User: The target is a bacterial nucleotidyl transferase domain-containing protein, or possibly one domain of it: MTTNSNNKLKAIILAAGVGSRIRPLTDNCPKSLLKIGDHTILEMMISNVMKCGINEVVFILGYLEDNIKEFMNENFPDLNVHFVTNEFYTETNTGYSLMLAEEFVKESSFIKFDADVVFDVEILKNLIASEYENCLCVDKNINLDAEEIKIIVNKNNHVIKASKDVNPKDAIGESIGIEKISNDTAKVLFLELNEMMKDKKNHQEYYEAGYERLIDKNVVFNTLDITGLKWIEIDTLDDFATAESIF

The starting design is a 65-residue minibinder: MEKLSEADAAMISELARNYRSMSPSDKKKFKILLRNLIEQDMFLTDEAREQAEDVLADLSRILSQ

Predicted structure:
């Protein structure tokens, strides 16, 4: 029994999306299984997760889920992995996908990953080591536009907005899609996500809308400044080319 | 598993005949594309796969400059 046995940190990986911007490469291979150099995006992510001592992983899958299940079973057979299917991945978004992880993590601290982010392991080490209970990784050295999740904080470094609708000039930076959530917050987050998804108009919301609902209820979210550490979100062939030069 | 559509295969074959005129940025992108298509075994014919392998090797040499 370890000293922290009741609050083991788990990983959630949101990997339900189609990856249509990289056709034809995603016609029969999920984006996470495309290679940067000699390694898949997923292999690089799982390597980082395991290096940081996280040994339980929950996947939220959709598009080409069997390919991901087969890859994990073949390459990481001893990792404690749970697969959850978002059967409505063409009709819903990442808020709905995160909700589906509830059974496995609702009373656990966890790190949530967007599956299409390649990152320096130091980002994850620093996030885990952070004393903040609920913490978003933020890059302040990015030219912001309409596509990024932009972050506004108050004077105490508490997150007050996390959305694509934030005016770029008001933002401190961009969320990279990697967050730590405490076990106490996980309990209330899944209650909120379930309530949110009772209204079908919310099925297209990102998971950050769930965080904002908790912020509106005085749950504190902080930021970890990861500026200067390597990371990239893979959406296009240009992103792949950049990732090969960085990693 | 699934192979390239005839339309995609024709487009890639045309790019493979003309890759030398691509910008350095487009050469890098085409290299990434070809490598992944070869790895996924997506070419309709052995001839197309062999062409892609030859182009990939040449792109790798050119871009290592």

Where does it sit?

Advisor: It spans two target loop stretches, R23 to C29 and L34 to G37, and a target helix running from L237 to S245. The binder meets them mainly with its second helix and N-terminal loop. All structures and binding outcomes here come from computation, not experiment.

User: What does S25→R do to the binder?

Advisor: S25, in helix 2, only grazes target D238. The substitution is predicted to boost binding. Arginine forms a salt bridge with D238 and hydrogen-bonds to its backbone and to target T242, while binder K28 gains contacts with target A241 and S245. This polar network probably explains the gain, and the mutant becomes the working design.

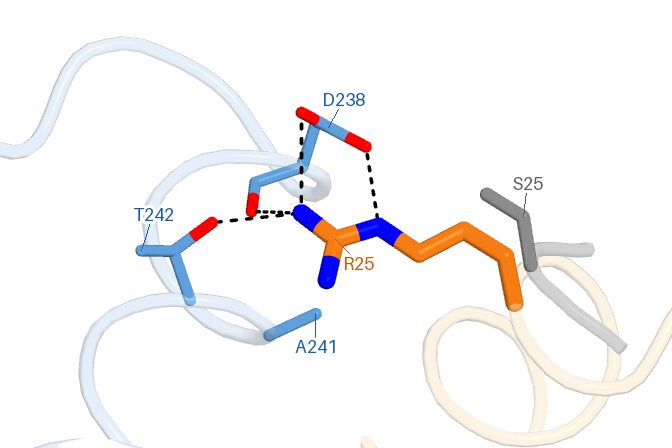
S25→R beside target D238, A241 and T242, with the old side chain gray, the new one orange and target residues blue. Dashes in these pictures mark polar contacts in a single prediction; the discussion ignores those that don't recur across predictions.

User: What about M1→Q, K29→E and N36→Q together?

Advisor: M1 brushes target N28, K29 lies against target L237 and salt-bridges to D238, and N36 rests on target L25. Predicted affinity falls. Q1 has no stable contact, Q36 adds target L34 and the K35 backbone, and E29 puts negative charge beside D238. Repulsion is a plausible cause, though the three effects cannot be separated.

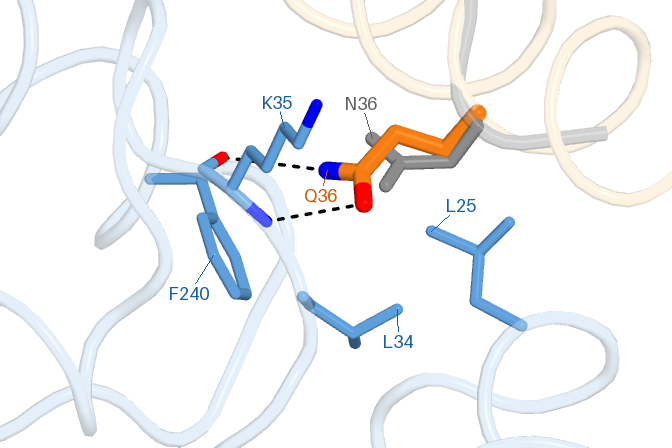
N36→Q with target L25, L34, K35 and F240.

User: And binder L33→I?

Advisor: This helix 2 leucine contacts target L25. The mutant is a far poorer predicted binder. Isoleucine touches target L237 instead, while binder K28 loses target A241 and binder I32 loses L237. Branching near the backbone may keep it from reaching L25 and unsettle its neighbors.

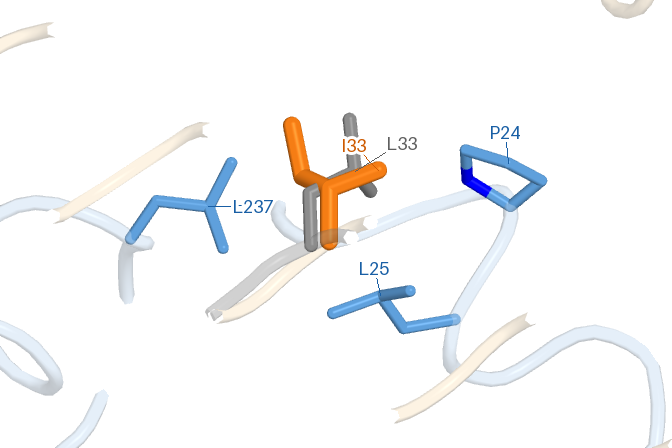
L33→I with target P24, L25 and L237.

User: How do E2→D, L4→I and E39→Q fare?

Advisor: E2 makes a backbone hydrogen bond to target N28 and sits near the like-charged D27. L4 touches target P24, and E39 salt-bridges to target K35. The trio is predicted to diminish binding. The N28 bond and P24 contact survive, but neutral Q39 merely leans on K35. The lost charge pair may contribute, though it is not tested alone.

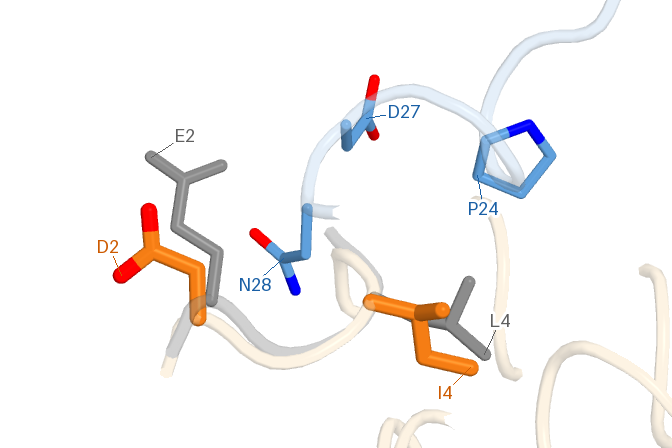
E2→D and L4→I with target P24, D27 and N28.

User: What happens with L33→F?

Advisor: In place of leucine's contact with target L25, this leaves predicted affinity about level. The ring keeps L25 and adds target P24 and L237, and binder R25 gains target A241. The patch seems to accommodate an aromatic without rewarding the extra contact, so leucine stays.

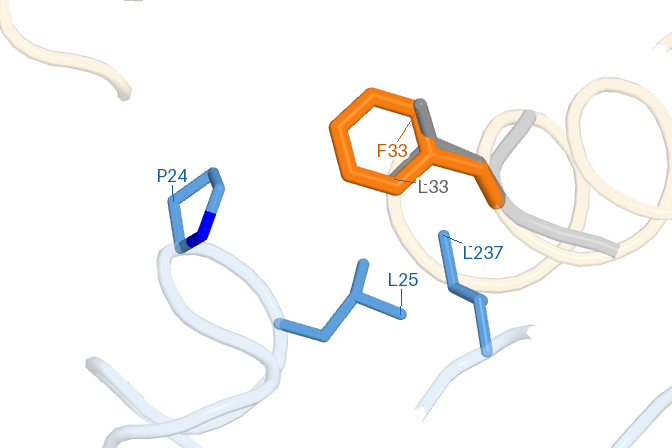
L33→F with target P24, L25 and L237.

User: And R25→K?

Advisor: R25 holds target D238 and T242. With lysine, predicted affinity falls. It scarcely reaches D238, and binder K28 loses target A241 and S245. Positive charge alone seems insufficient; arginine's longer, forked side chain can donate hydrogen bonds in several directions.

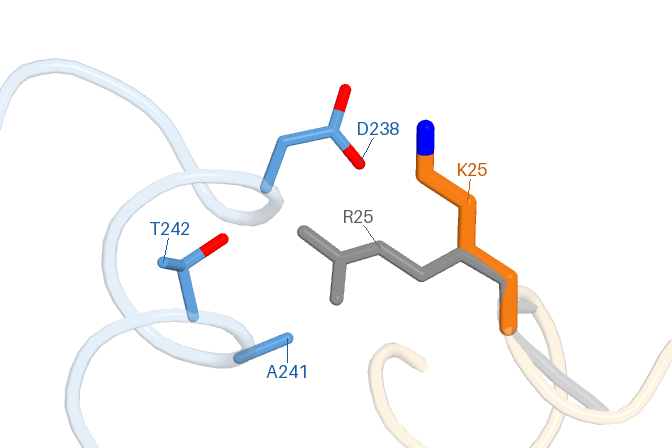
R25→K with target D238, A241 and T242.

User: What about N36→W?

Advisor: N36 rests on target L25, and this replacement makes a poorer predicted binder. Tryptophan touches target L25, C29 and L34 and hydrogen-bonds to the L25 backbone, while binder M42 gains target D27. These added contacts do not explain the decline.

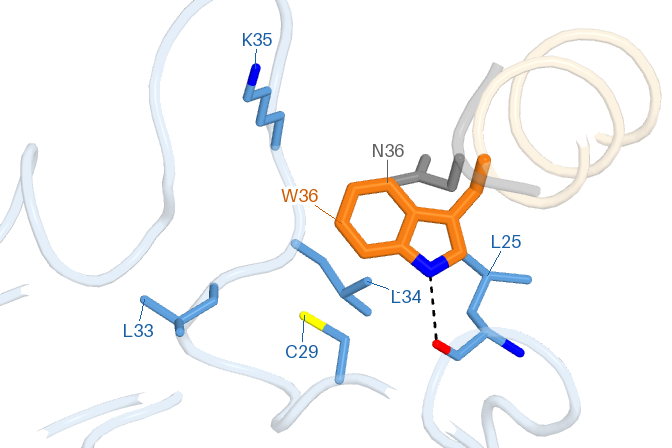
N36→W with target L25, C29, L33, L34 and K35.

User: And K29→I?

Advisor: K29 lies against target L237 and D238, forming a salt bridge with the latter. Predicted affinity rises, and I29 joins the working design. Isoleucine touches both residues, although the salt bridge goes and binder I32 loses L237. A compact hydrophobic group may suit L237 better, with binder R25 already pairing with D238.

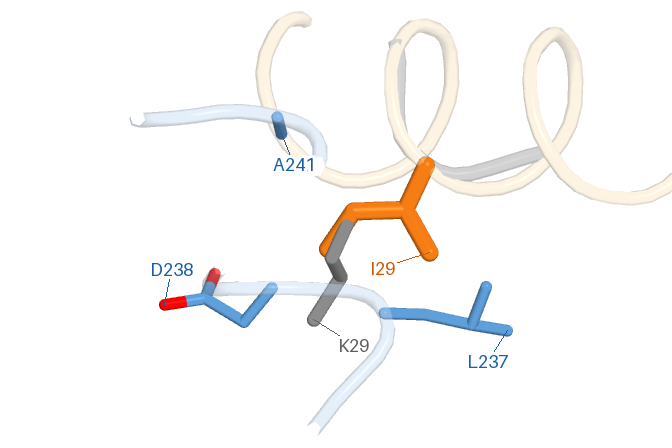
K29→I with target L237, D238 and A241.

User: What do K28→E and I29→F do together?

Advisor: K28 touches target A241 and hydrogen-bonds to its backbone and to S245; I29 covers target L237 and D238. The pair is predicted to diminish binding sharply. No reliable bound arrangement emerges, so new contacts cannot be read. Charge reversal near the acidic target helix, crowding by the ring, or both could be responsible.

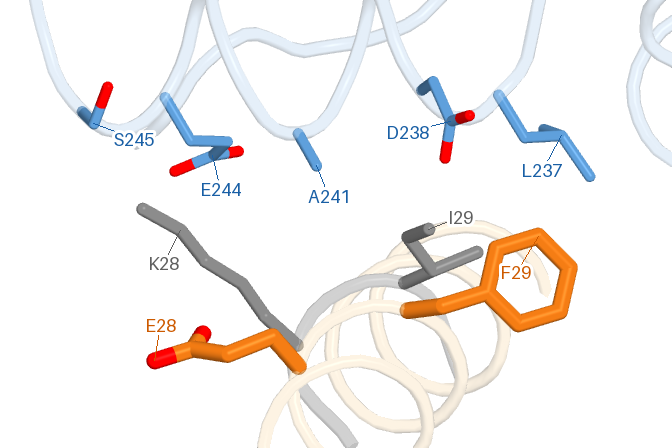
K28→E and I29→F with target L237, D238, A241, E244 and S245.

User: How about E2→I with N36→H?

Advisor: E2 bonds through its backbone to target N28, and N36 touches target L25. This mutant is a better predicted binder, and both substitutions carry forward. I2 keeps the bond and lies against target D27. H36 keeps L25, adds target L34 and hydrogen-bonds to the target K35 backbone. Removing an acid near D27 may help, as may histidine's fit, but neither is isolated.

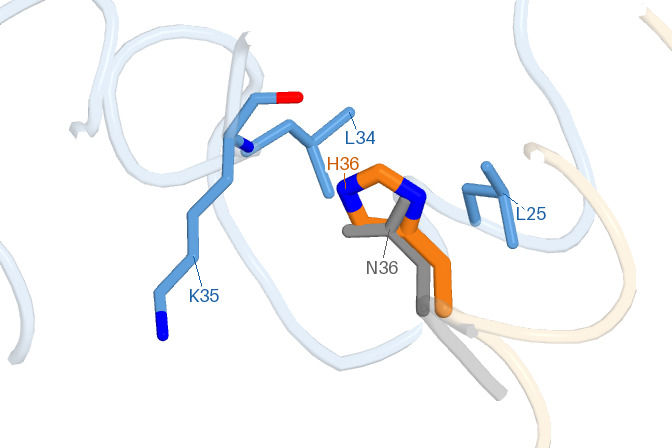
N36→H with target L25, L34 and K35.

User: And M1→Q, L33→F and L44→R?

Advisor: M1 touches target N28, binder L33 now contacts target L25 and L237, and L44, in a loop, has no lasting target contact. Predicted affinity rises, so all three enter the working design. Q1 retains N28, F33 adds target P24, and R44 stays clear. Since F33 alone makes little difference in the earlier design, it cannot simply take the credit.

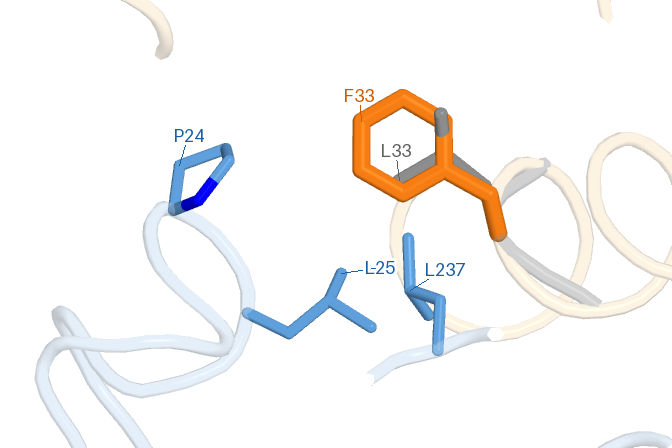
L33→F with target P24, L25 and L237.

User: What about L15→I?

Advisor: L15, in helix 1, makes no persistent target contact. Predicted binding is essentially unchanged. Isoleucine makes none either, which probably explains why, and it is not kept.

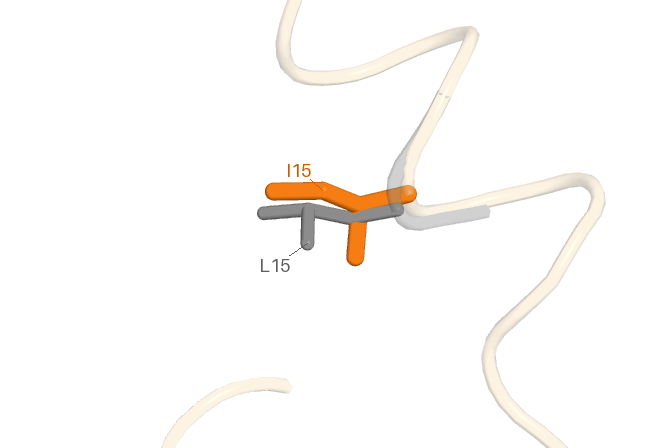
L15→I, with no target residue near enough to draw.

User: And Q40→N?

Advisor: Q40, in helix 2, hydrogen-bonds to the backbone of target L25. Predicted affinity falls steeply. Asparagine only skims target N28, C29 and L34; binder H36 loses its packing against target K35, while binder M42 gains N28. One carbon shorter, the amide apparently cannot reach its backbone partner.

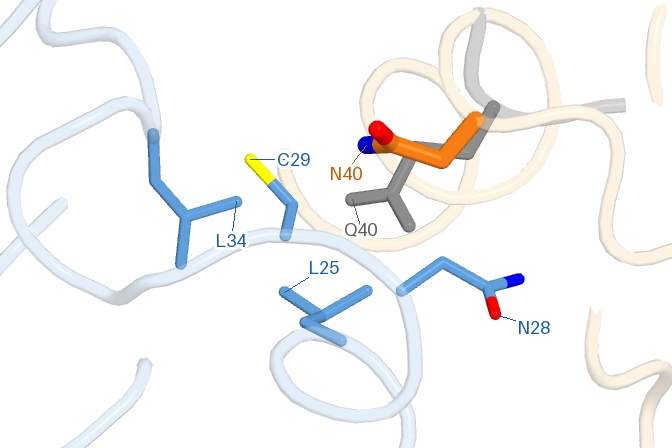
Q40→N with target L25, N28, C29 and L34.

User: What does D26→E do?

Advisor: D26 is in helix 2 but does not engage the target. Predicted affinity holds steady. Glutamate keeps the charge and likewise finds no partner, so the working design stands.

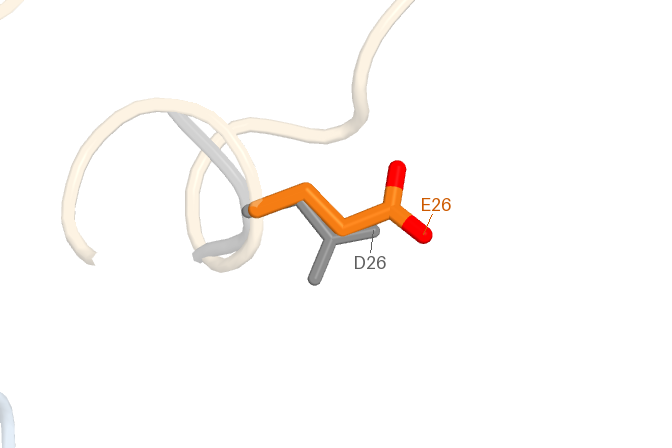
D26→E, with no target residue close enough to show.

User: And D26→E combined with I38→L?

Advisor: Neither helix 2 residue has a stable target contact. The mutant is a comparable predicted binder and is not adopted. Both replacements also stay off the interface, the likely reason.

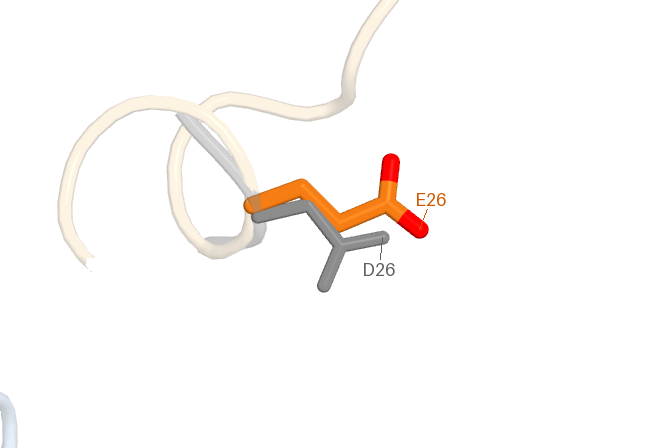
D26→E, with no target residue within drawing range.

User: What about E50→A?

Advisor: E50, in helix 3, has no regular contact with the target. Predicted binding stays much the same. Alanine has none either, suggesting this charge matters little, and E50 remains.

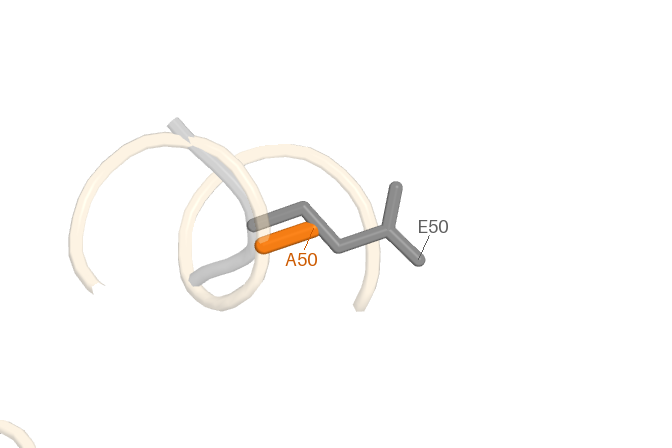
E50→A, with no target residue nearby to draw.

User: Which design is best overall?

Advisor: It is the one carrying M1→Q, E2→I, S25→R, K29→I, L33→F, N36→H and L44→R, a far better predicted binder than the start, with a confidently modelled interface.

Its sequence is: QIKLSEADAAMISELARNYRSMSPRDKKIFKIFLRHLIEQDMFRTDEAREQAEDVLADLSRILSQ

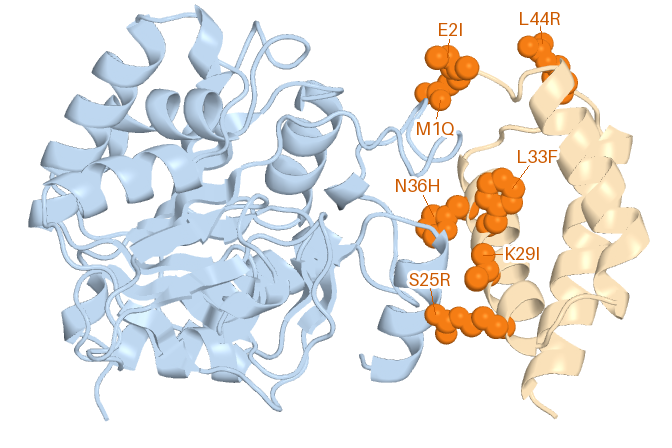
The final complex, with the target pale blue, the binder pale orange and side chains that differ from the start as orange spheres.

User: What does this target want from a binder?

Advisor: The predictions most clearly favor three binder side chains: arginine at 25 for target D238 and T242, isoleucine at 29 against target L237, and glutamine at 40 to reach the target L25 backbone. Position 33 suits leucine or phenylalanine, both of which touch target L25.

Less certain, because they change only in combinations, are binder K28 facing target A241 and S245, H36 beside target L34 and K35, and I2 against target D27. Binder L4, I32 and L37 supply further hydrophobic contact, though none is varied alone.

The predictions argue against serine or lysine at 25, isoleucine at 33, tryptophan at 36 and asparagine at 40. More tentatively, they disfavor acids at 28 or 29 and a bulky ring at 29. The substitutions at 15, 26, 38 and 50, off the interface, matter little. Overall, the predictions favor side chains with the shape and reach to meet particular partners over those that merely touch more of the target.